How does a protein grip a helix whose surface mixes water-loving carboxylates with greasier side chains? Charges are costly to bury without a partner, while nonpolar patches need a close fit. That is the problem posed by this site on bacterial D-aminoacyl-tRNA deacylase, a helix with neighboring loops.

The target: MRLLIQRVTNATVTVDSERLGEISTGILALVGFGLEDTRDLPSSPVWKKMLDKVFHLRIFPDDEGRMNKSLVDITGDLMIISQFTLYADCKKGRRPSFTNACPPDVASFLFDTLLEDAHCQAPGHVATGRFGAMMELDFTNWGPVTIMLDSTTI

The starting binder, a nanobody: QVQLQESGGGLVQAGGSLRLTCALSERTDSFKSMGWFRQPPGKEREFVASLFTRTGRPHYTDSVKGRFTISRDNAENTLYLQMNSLKTEDTAVYYCAASLTYPLKRSEDYRYWGQGTQVTVSS

This is the structural model for those sequences.
């Protein structure tokens, strides 16, 4: 499981010219699942640890401009977007391979479970796009702040 | 066109029970989240209960936990709210809602709404 998180002032997701979601200050999280991610992943300690990092990493400034606040501390928003291309294999040629990405049925199950758990824990608004769709994301990365979280190294 | 219609409201004495029904124009499996909201007299609309249709996982506001039960029947295209041990503060217009995404408690995140059914709890 991979999360690429970005600190944002805003984010929107559009599919076929329809806006499906919008957030203000918070986190944009791109999520992908790998071949070793099974339907049992949500019951594992690492699943809870990955979500805990999204909510509790101190990447927001306090009143003195120091990075002492989490998403929870600021009551910030969360956008979660499915991104299987986080598992791109670029070792051969100029065309990425996605054979290391989780099969779509398992990935969809894990994504839906992640959304349910995120909605239960989130301090603010939670938004998402459409699994498997061509999506347009418009956002301002604030900082910038970009962090890769990998369940195999966390 | 998705249509939702509430029924089962009415006048009931405190301590009584009511079962609200929401008839949908589609199967409940067409949605990711379904819920009940209420608007008390002179107050803003507030969250009551929701469920995720995939898992059946329910969520409740604290004031109704242990008294209210949300459920669905996909074969009958129906969402339910069983309300037990009713209190005068439960008096409100009750709305059912559905979404193609995973909202929980925020009314702004639900796309489809019924017209509401009045519940009045007398002392």
């Amino acid at each position: 499981m991979r999360l690429l998180i970005q600190r944002v002032t805003n984010a929107t997701v559009t599919v076929d010219s329809e806006r499906l979601g919008e957030i203000s200050t918070g986190i944009l999280a791109l999520v992908g699942f790998g071949l070793e991610d099974t339907r049992d992943l949500p019951s594992s300690p690492v699943w809870k640890k990955m979500l805990d990092k999204v909510f509790h990493l101190r990447i927001f400034p306090d009143d003195e401009g120091r990075m002492n606040k989490s998403l929870v501390d600021i009551t910030g928003d969360l956008m979660i977007i499915s991104q299987f291309t986080l598992y791109a294999d670029c070792k051969k040629g100029r065309r990425p391979s996605f054979t290391n990405a989780c099969p779509p049925d398992v990935a969809s199950f894990l994504f839906d479970t992640l959304l349910e758990d995120a909605h239960c824990q989130a301090p603010g608004h939670v938004a998402t796009g459409r699994f498997g769709a061509m999506m347009e994301l418009d956002f301002t990365n604030w900082g910038p702040v970009t962090i890769m979280l990998d369940s195999t190294t966390i | 066109q998705v249509q939702l219609q509430e029924s089962g409201g009415g006048l009931v004495q405190a301590g009584g029970s009511l079962r609200l029904t929401c008839a949908l124009s589609e199967r409940t499996d067409s949605f990711k989240s379904m819920g009940w909201f209420r608007q008390p007299p002179g107050k803003e609309r507030e969250f009551v209960a929701s469920l995720f249709t995939r898992t059946g996982r329910p969520h409740y506001t604290d004031s109704v936990k242990g008294r209210f039960t949300i459920s669905r029947d996909n074969a009958e295209n129906t969402l339910y709210l069983q309300m037990n041990s009713l209190k005068t503060e439960d008096t409100a217009v009750y709305y059912c809602a559905a979404s193609l995404t995973y909202p929980l408690k925020r009314s702004e995140d639900y796309r489809y709404w019924g017209q509401g059914t009045q519940v009045t709890v007398s002392s």

Every structure and binding effect here is computed, and none is measured. Numbering runs sequentially along each chain, without an antibody scheme. Substitutions are always in the binder, and each mutant is compared with the parent sequence, the best design so far.

## R106N and D109T

Q: Do R106N and D109T, both in CDR3, help or hurt binding?

A: They are predicted to hurt. In the parent, R106 rests against target H125, and binder D109 grazes H125 and V126. The mutant has no reliable pose, though shortening R106 may cost it that reach.

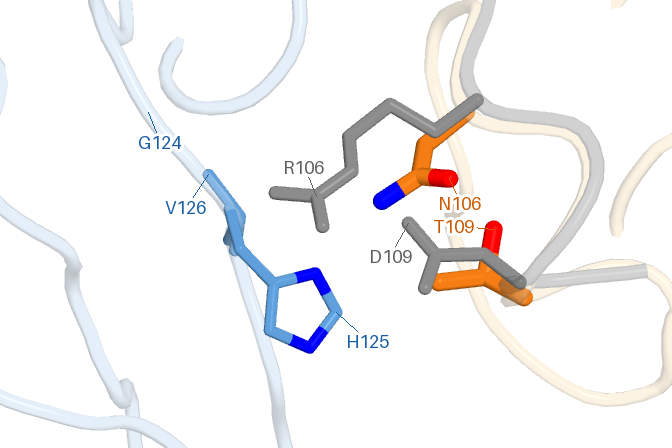
R106N and D109T overlaid on the parent's pose near target G124, H125 and V126, with old side chains gray, new ones orange and target residues blue. Each close-up shows one of several predicted models, with close polar atoms joined by dashes; the text counts only contacts that most of the models share.

## F52H and D109F

Q: Does binding get better or worse with F52H in CDR2 and D109F in CDR3?

A: Worse, the prediction suggests. F52 packs against target E116. Histidine makes that ring smaller and more polar, while phenylalanine replaces a charge with bulk. No convincing complex emerges, and either substitution could be responsible.

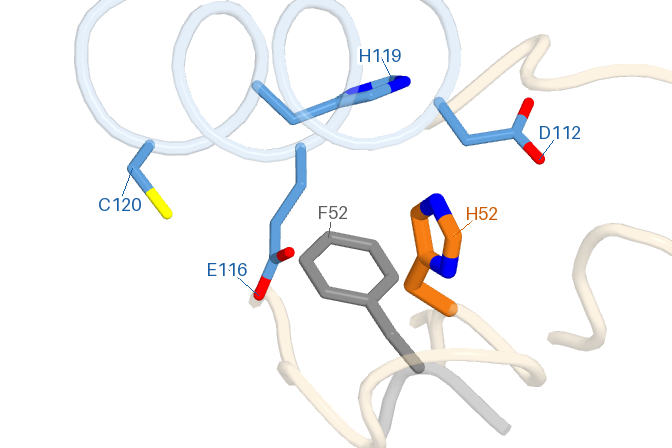
F52H beside target D112, E116, H119 and C120.

## T55A and P103S

Q: Would a mutant with T55A in CDR2 and P103S in CDR3 outcompete the parent?

A: No, it is expected to lose. Alanine lacks the hydroxyl that T55 offers in its hydrogen bond to target E116, whereas P103 only brushes target H119. The lost hydroxyl is a suspect, but the mutant's placement is uncertain.

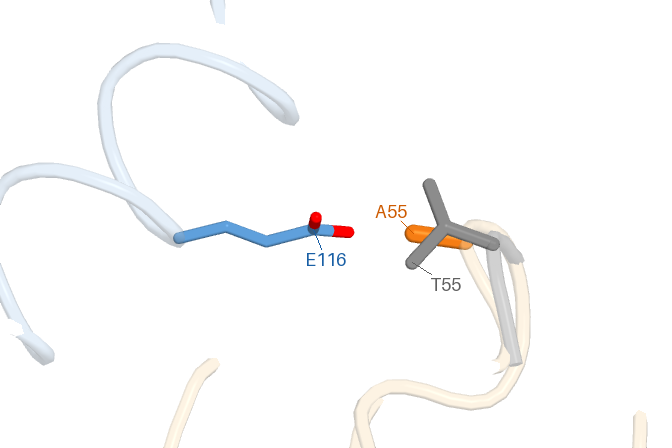
T55A overlaid on the parent's pose near target E116.

## P103A

Q: Does P103A, in CDR3, hold the target more tightly?

A: Seemingly yes, and by a large predicted margin. Alanine grazes target H119 just as proline did, and the gains appear in CDR2. F52 now reaches target C120, while R54 adds a hydrogen bond to target T113 and a salt bridge to E116. Removing proline's backbone constraint may let the binder settle better. P103A is carried forward.

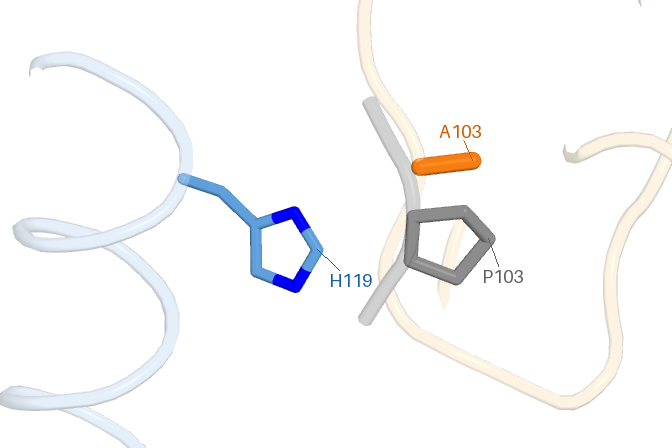
P103A next to target H119.

## F52A

Q: Does F52A, in CDR2, help or hurt?

A: It hurts badly in the prediction. The phenyl ring lies across target E116 and C120, and with only a methyl left, the binder finds no dependable pose. The ring probably supplies essential packing.

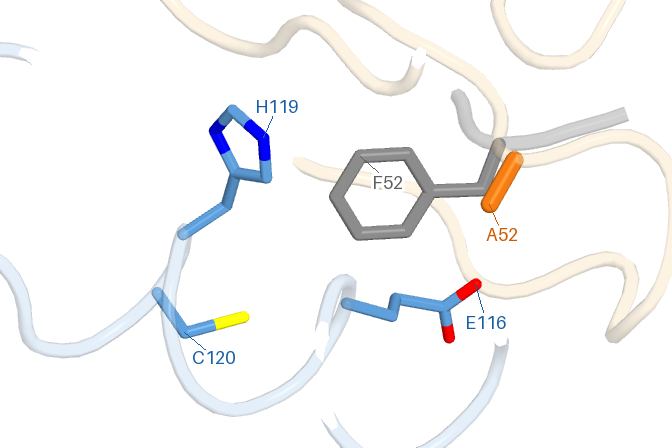
F52A with target E116, H119 and C120.

## F52K and A103N

Q: Is binding better or worse with F52K in CDR2 and A103N in CDR3?

A: Most likely much worse, as modelled. Lysine could in principle pair with target E116, but it lacks the flat face that covered E116 and C120. Asparagine also adds polar bulk near target H119. With no settled pose, their effects cannot be separated.

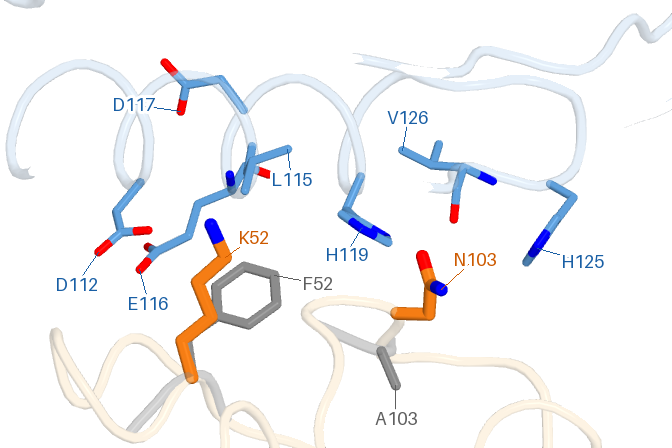
F52K and A103N overlaid on the parent's pose near target D112, L115, E116, D117, H119, H125 and V126.

## Y102T and L104I

Q: Would the CDR3 pair Y102T and L104I outcompete the parent?

A: No, it is predicted to lose. Y102 spans target D112, L115, E116 and H119. Threonine misses D112 but keeps the rest, with a backbone hydrogen bond to H119. I104 retains leucine's contact with target C120 and adds H119, apparently too little to offset the missing ring.

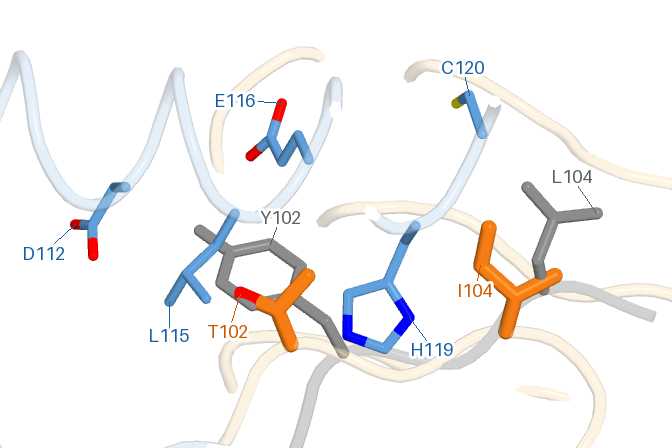
Y102T and L104I against target D112, L115, E116, H119 and C120.

## F52H

Q: Does F52H alone, in CDR2, tighten the grip?

A: Seemingly not; the predicted grip loosens sharply. The packing on target E116 and C120 gives way to an uncertain pose. Histidine is aromatic too, so size or nonpolar character probably matters here.

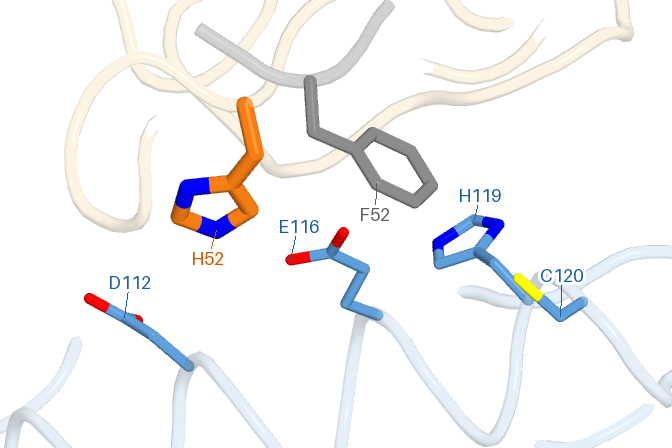
F52H among target D112, E116, H119 and C120.

## T55V and R57S

Q: Do T55V and R57S, both in CDR2, help or hurt?

A: They hurt greatly, by prediction. Valine keeps threonine's shape but cannot hydrogen-bond to target E116, and serine cannot replace arginine's salt bridge to target D117. No trustworthy pose remains, perhaps because both carboxylates lose a partner.

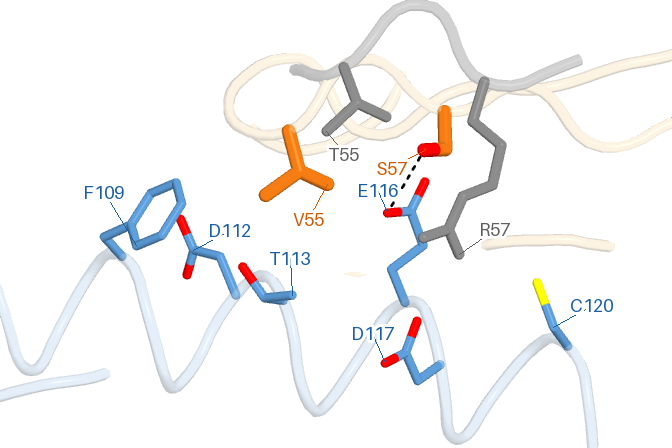
T55V and R57S near target F109, D112, T113, E116, D117 and C120.

## T101N and R106Y

Q: Does binding get better or worse with T101N and R106Y in CDR3?

A: Better, most likely, as computed. Where arginine packed on target H125, tyrosine covers G124 and H125 and hydrogen-bonds to the P123 backbone. Binder E108 now packs on H125, and binder D109 hydrogen-bonds to it. Position 101 makes no lasting contact either way. A flat ring may suit this loop, though its share of the gain is untested. Both substitutions are kept.

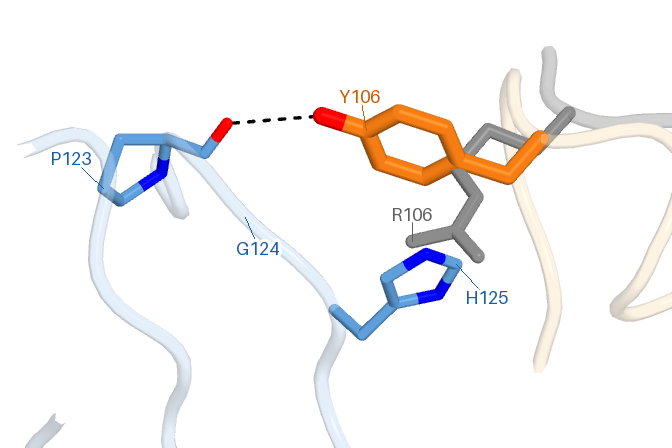
R106Y beside target P123, G124 and H125.

## Y102N

Q: Would Y102N, in CDR3, outcompete the parent?

A: No, it is expected to lose heavily. Tyrosine hydrogen-bonds to target D112 and packs on D112, L115, E116 and H119. Asparagine manages only L115 packing and a backbone hydrogen bond to H119, and binder T55 stops packing on E116. A short amide seems unable to cover this stretch of helix.

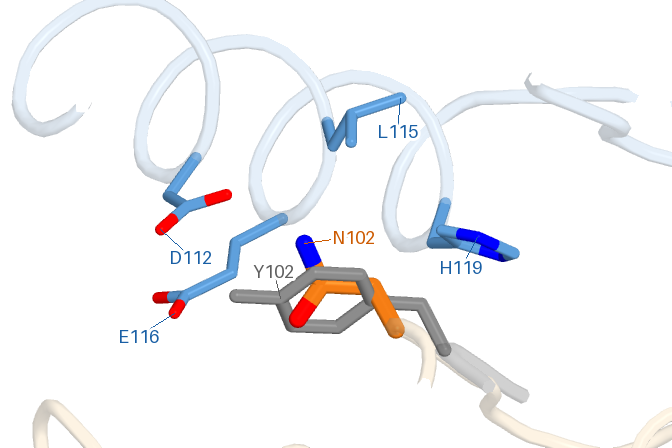
Y102N facing target D112, L115, E116 and H119.

## R57K and D109Q

Q: Do R57K in CDR2 and D109Q in CDR3 give a tighter hold?

A: Seemingly not; the modelled hold is far weaker. Lysine still touches target C120 but loses the salt bridge to D117, despite keeping the charge. Glutamine leans on target H125 without aspartate's hydrogen bond. Precise polar geometry may matter at either position.

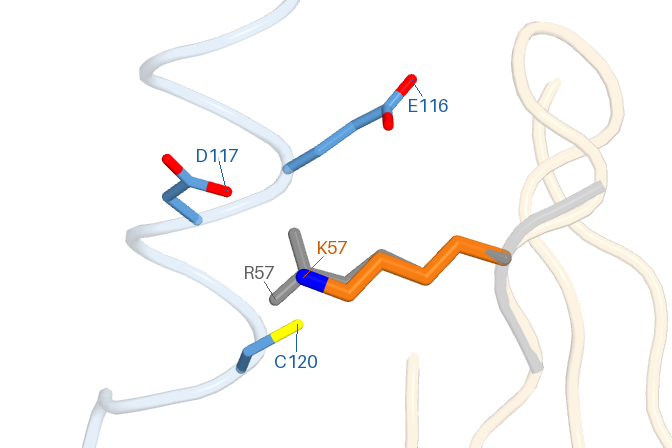
R57K near target E116, D117 and C120.

## R54G and L104T

Q: Do R54G in CDR2 and L104T in CDR3 help or hurt?

A: They are predicted to hurt severely. R54 packs on target D112, hydrogen-bonds to T113 and pairs with E116, whereas glycine only skims E116. T104 adds a hydrogen bond to target H119 but loses leucine's contact with C120. Binder Y106 also loses its bond to target P123, and binder E108 its packing on H125, suggesting that the disturbance spreads.

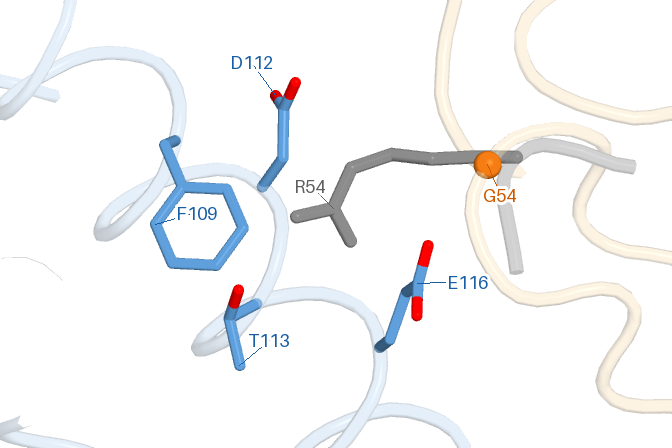
R54G with target F109, D112, T113 and E116.

## R57N and Y102A

Q: Is binding better or worse with R57N in CDR2 and Y102A in CDR3?

A: Worse, the prediction indicates. N57 lets go of target D117 and C120. A102 loses target D112, keeping L115, E116 and a backbone hydrogen bond to H119. Binder T55 releases target E116, and R54 shifts its packing from target D112 to T113. New contacts, binder K32 with target D112 and binder N101 with target T128, may soften the loss.

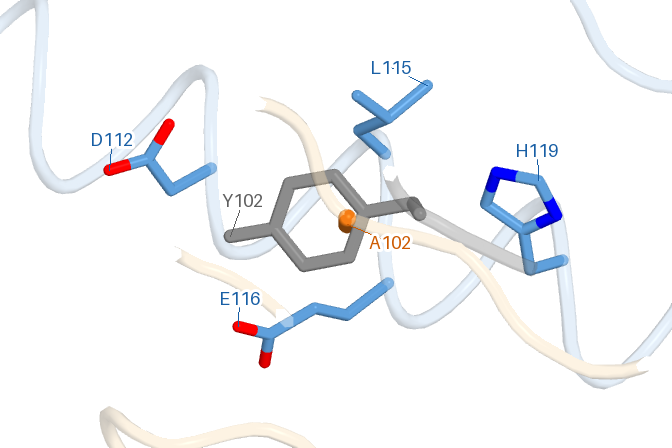
Y102A beside target D112, L115, E116 and H119.

## F52L and T55S

Q: Would the CDR2 pair F52L and T55S outcompete the parent?

A: No, it is expected to fall far behind. Leucine stays nonpolar and serine keeps a hydroxyl, yet no credible pose forms. Packing around target E116 and C120 may need the flat ring, threonine's methyl, or both.

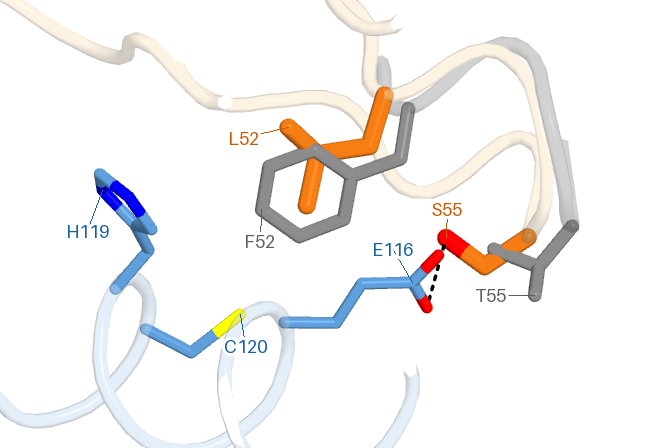
F52L and T55S near target E116, H119 and C120.

## F52Y and D109S

Q: Do F52Y in CDR2 and D109S in CDR3 strengthen the grip?

A: Seemingly not; the computed grip is much looser, and the pose is unresolved. Tyrosine's hydroxyl may fit poorly where F52 meets target E116 and C120, but serine also replaces the aspartate that hydrogen-bonds to target H125.

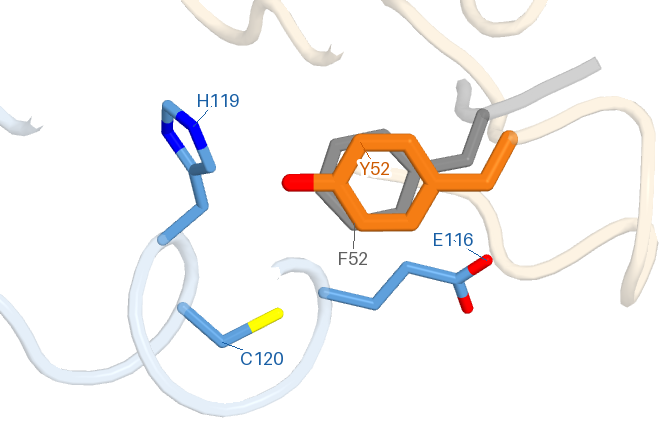
F52Y against target E116, H119 and C120.

## T53V and S99I

Q: Do T53V in CDR2 and S99I in CDR3 help or hurt?

A: They are predicted to help. Neither position contacts the target consistently, before or after, but binder N101 gains a hydrogen bond to the backbone of target T128. These nonpolar, branched side chains might steady the loops, although the contacts cannot establish that. Both are kept.

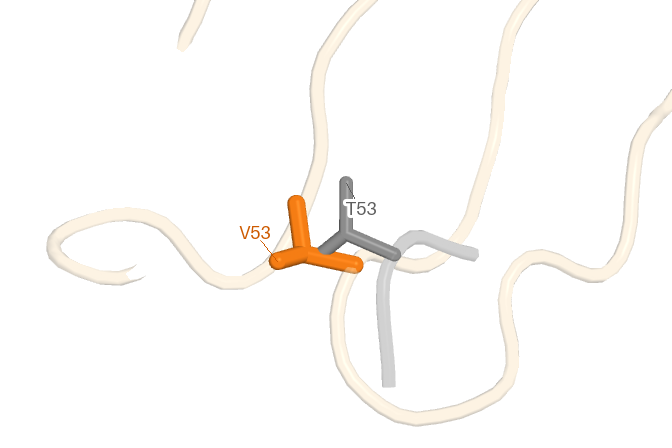
T53V, with no target residue close enough to be drawn.

## What this target wants

The best design combines T53V, S99I, T101N, P103A and R106Y. It has a confidently modelled interface and is predicted to bind far better than the start.

Its sequence: QVQLQESGGGLVQAGGSLRLTCALSERTDSFKSMGWFRQPPGKEREFVASLFVRTGRPHYTDSVKGRFTISRDNAENTLYLQMNSLKTEDTAVYYCAAILNYALKYSEDYRYWGQGTQVTVSS

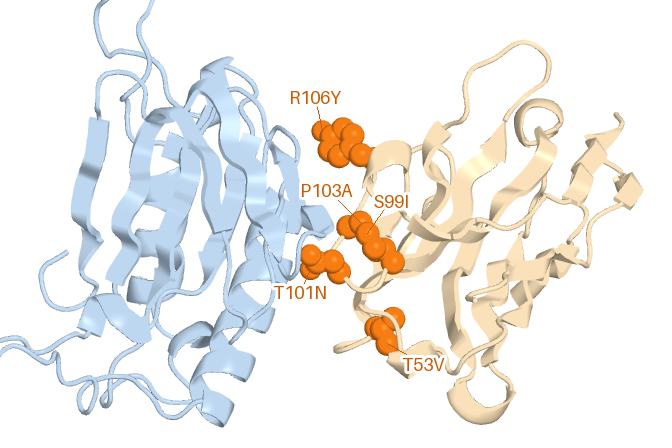
The final complex, with the target pale blue, the binder pale orange and side chains that differ from the start as orange spheres.

The predictions favor covering the target helix from D112 to C120 with binder F52, Y102 and L104. The two rings have the clearest support, since every mutant replacing either fares worse. Around them, the helix's acids take specific partners: binder K32 pairs with target D112, binder R54 and T55 engage target E116, and binder R57 pairs with target D117.

Along the target's loop, the favored design sets binder Y106 against G124 and H125, binder E108 and D109 at H125, and binder N101 at the T128 backbone. Much of this evidence comes from paired substitutions, so individual contributions remain uncertain.

The predictions argue against shrinking the rings, stripping the acids of their partners, or trusting a swap because it looks conservative. They favor alanine over proline at binder position 103, and valine with isoleucine at 53 and 99, positions that hardly meet the target but may shape the loops that do.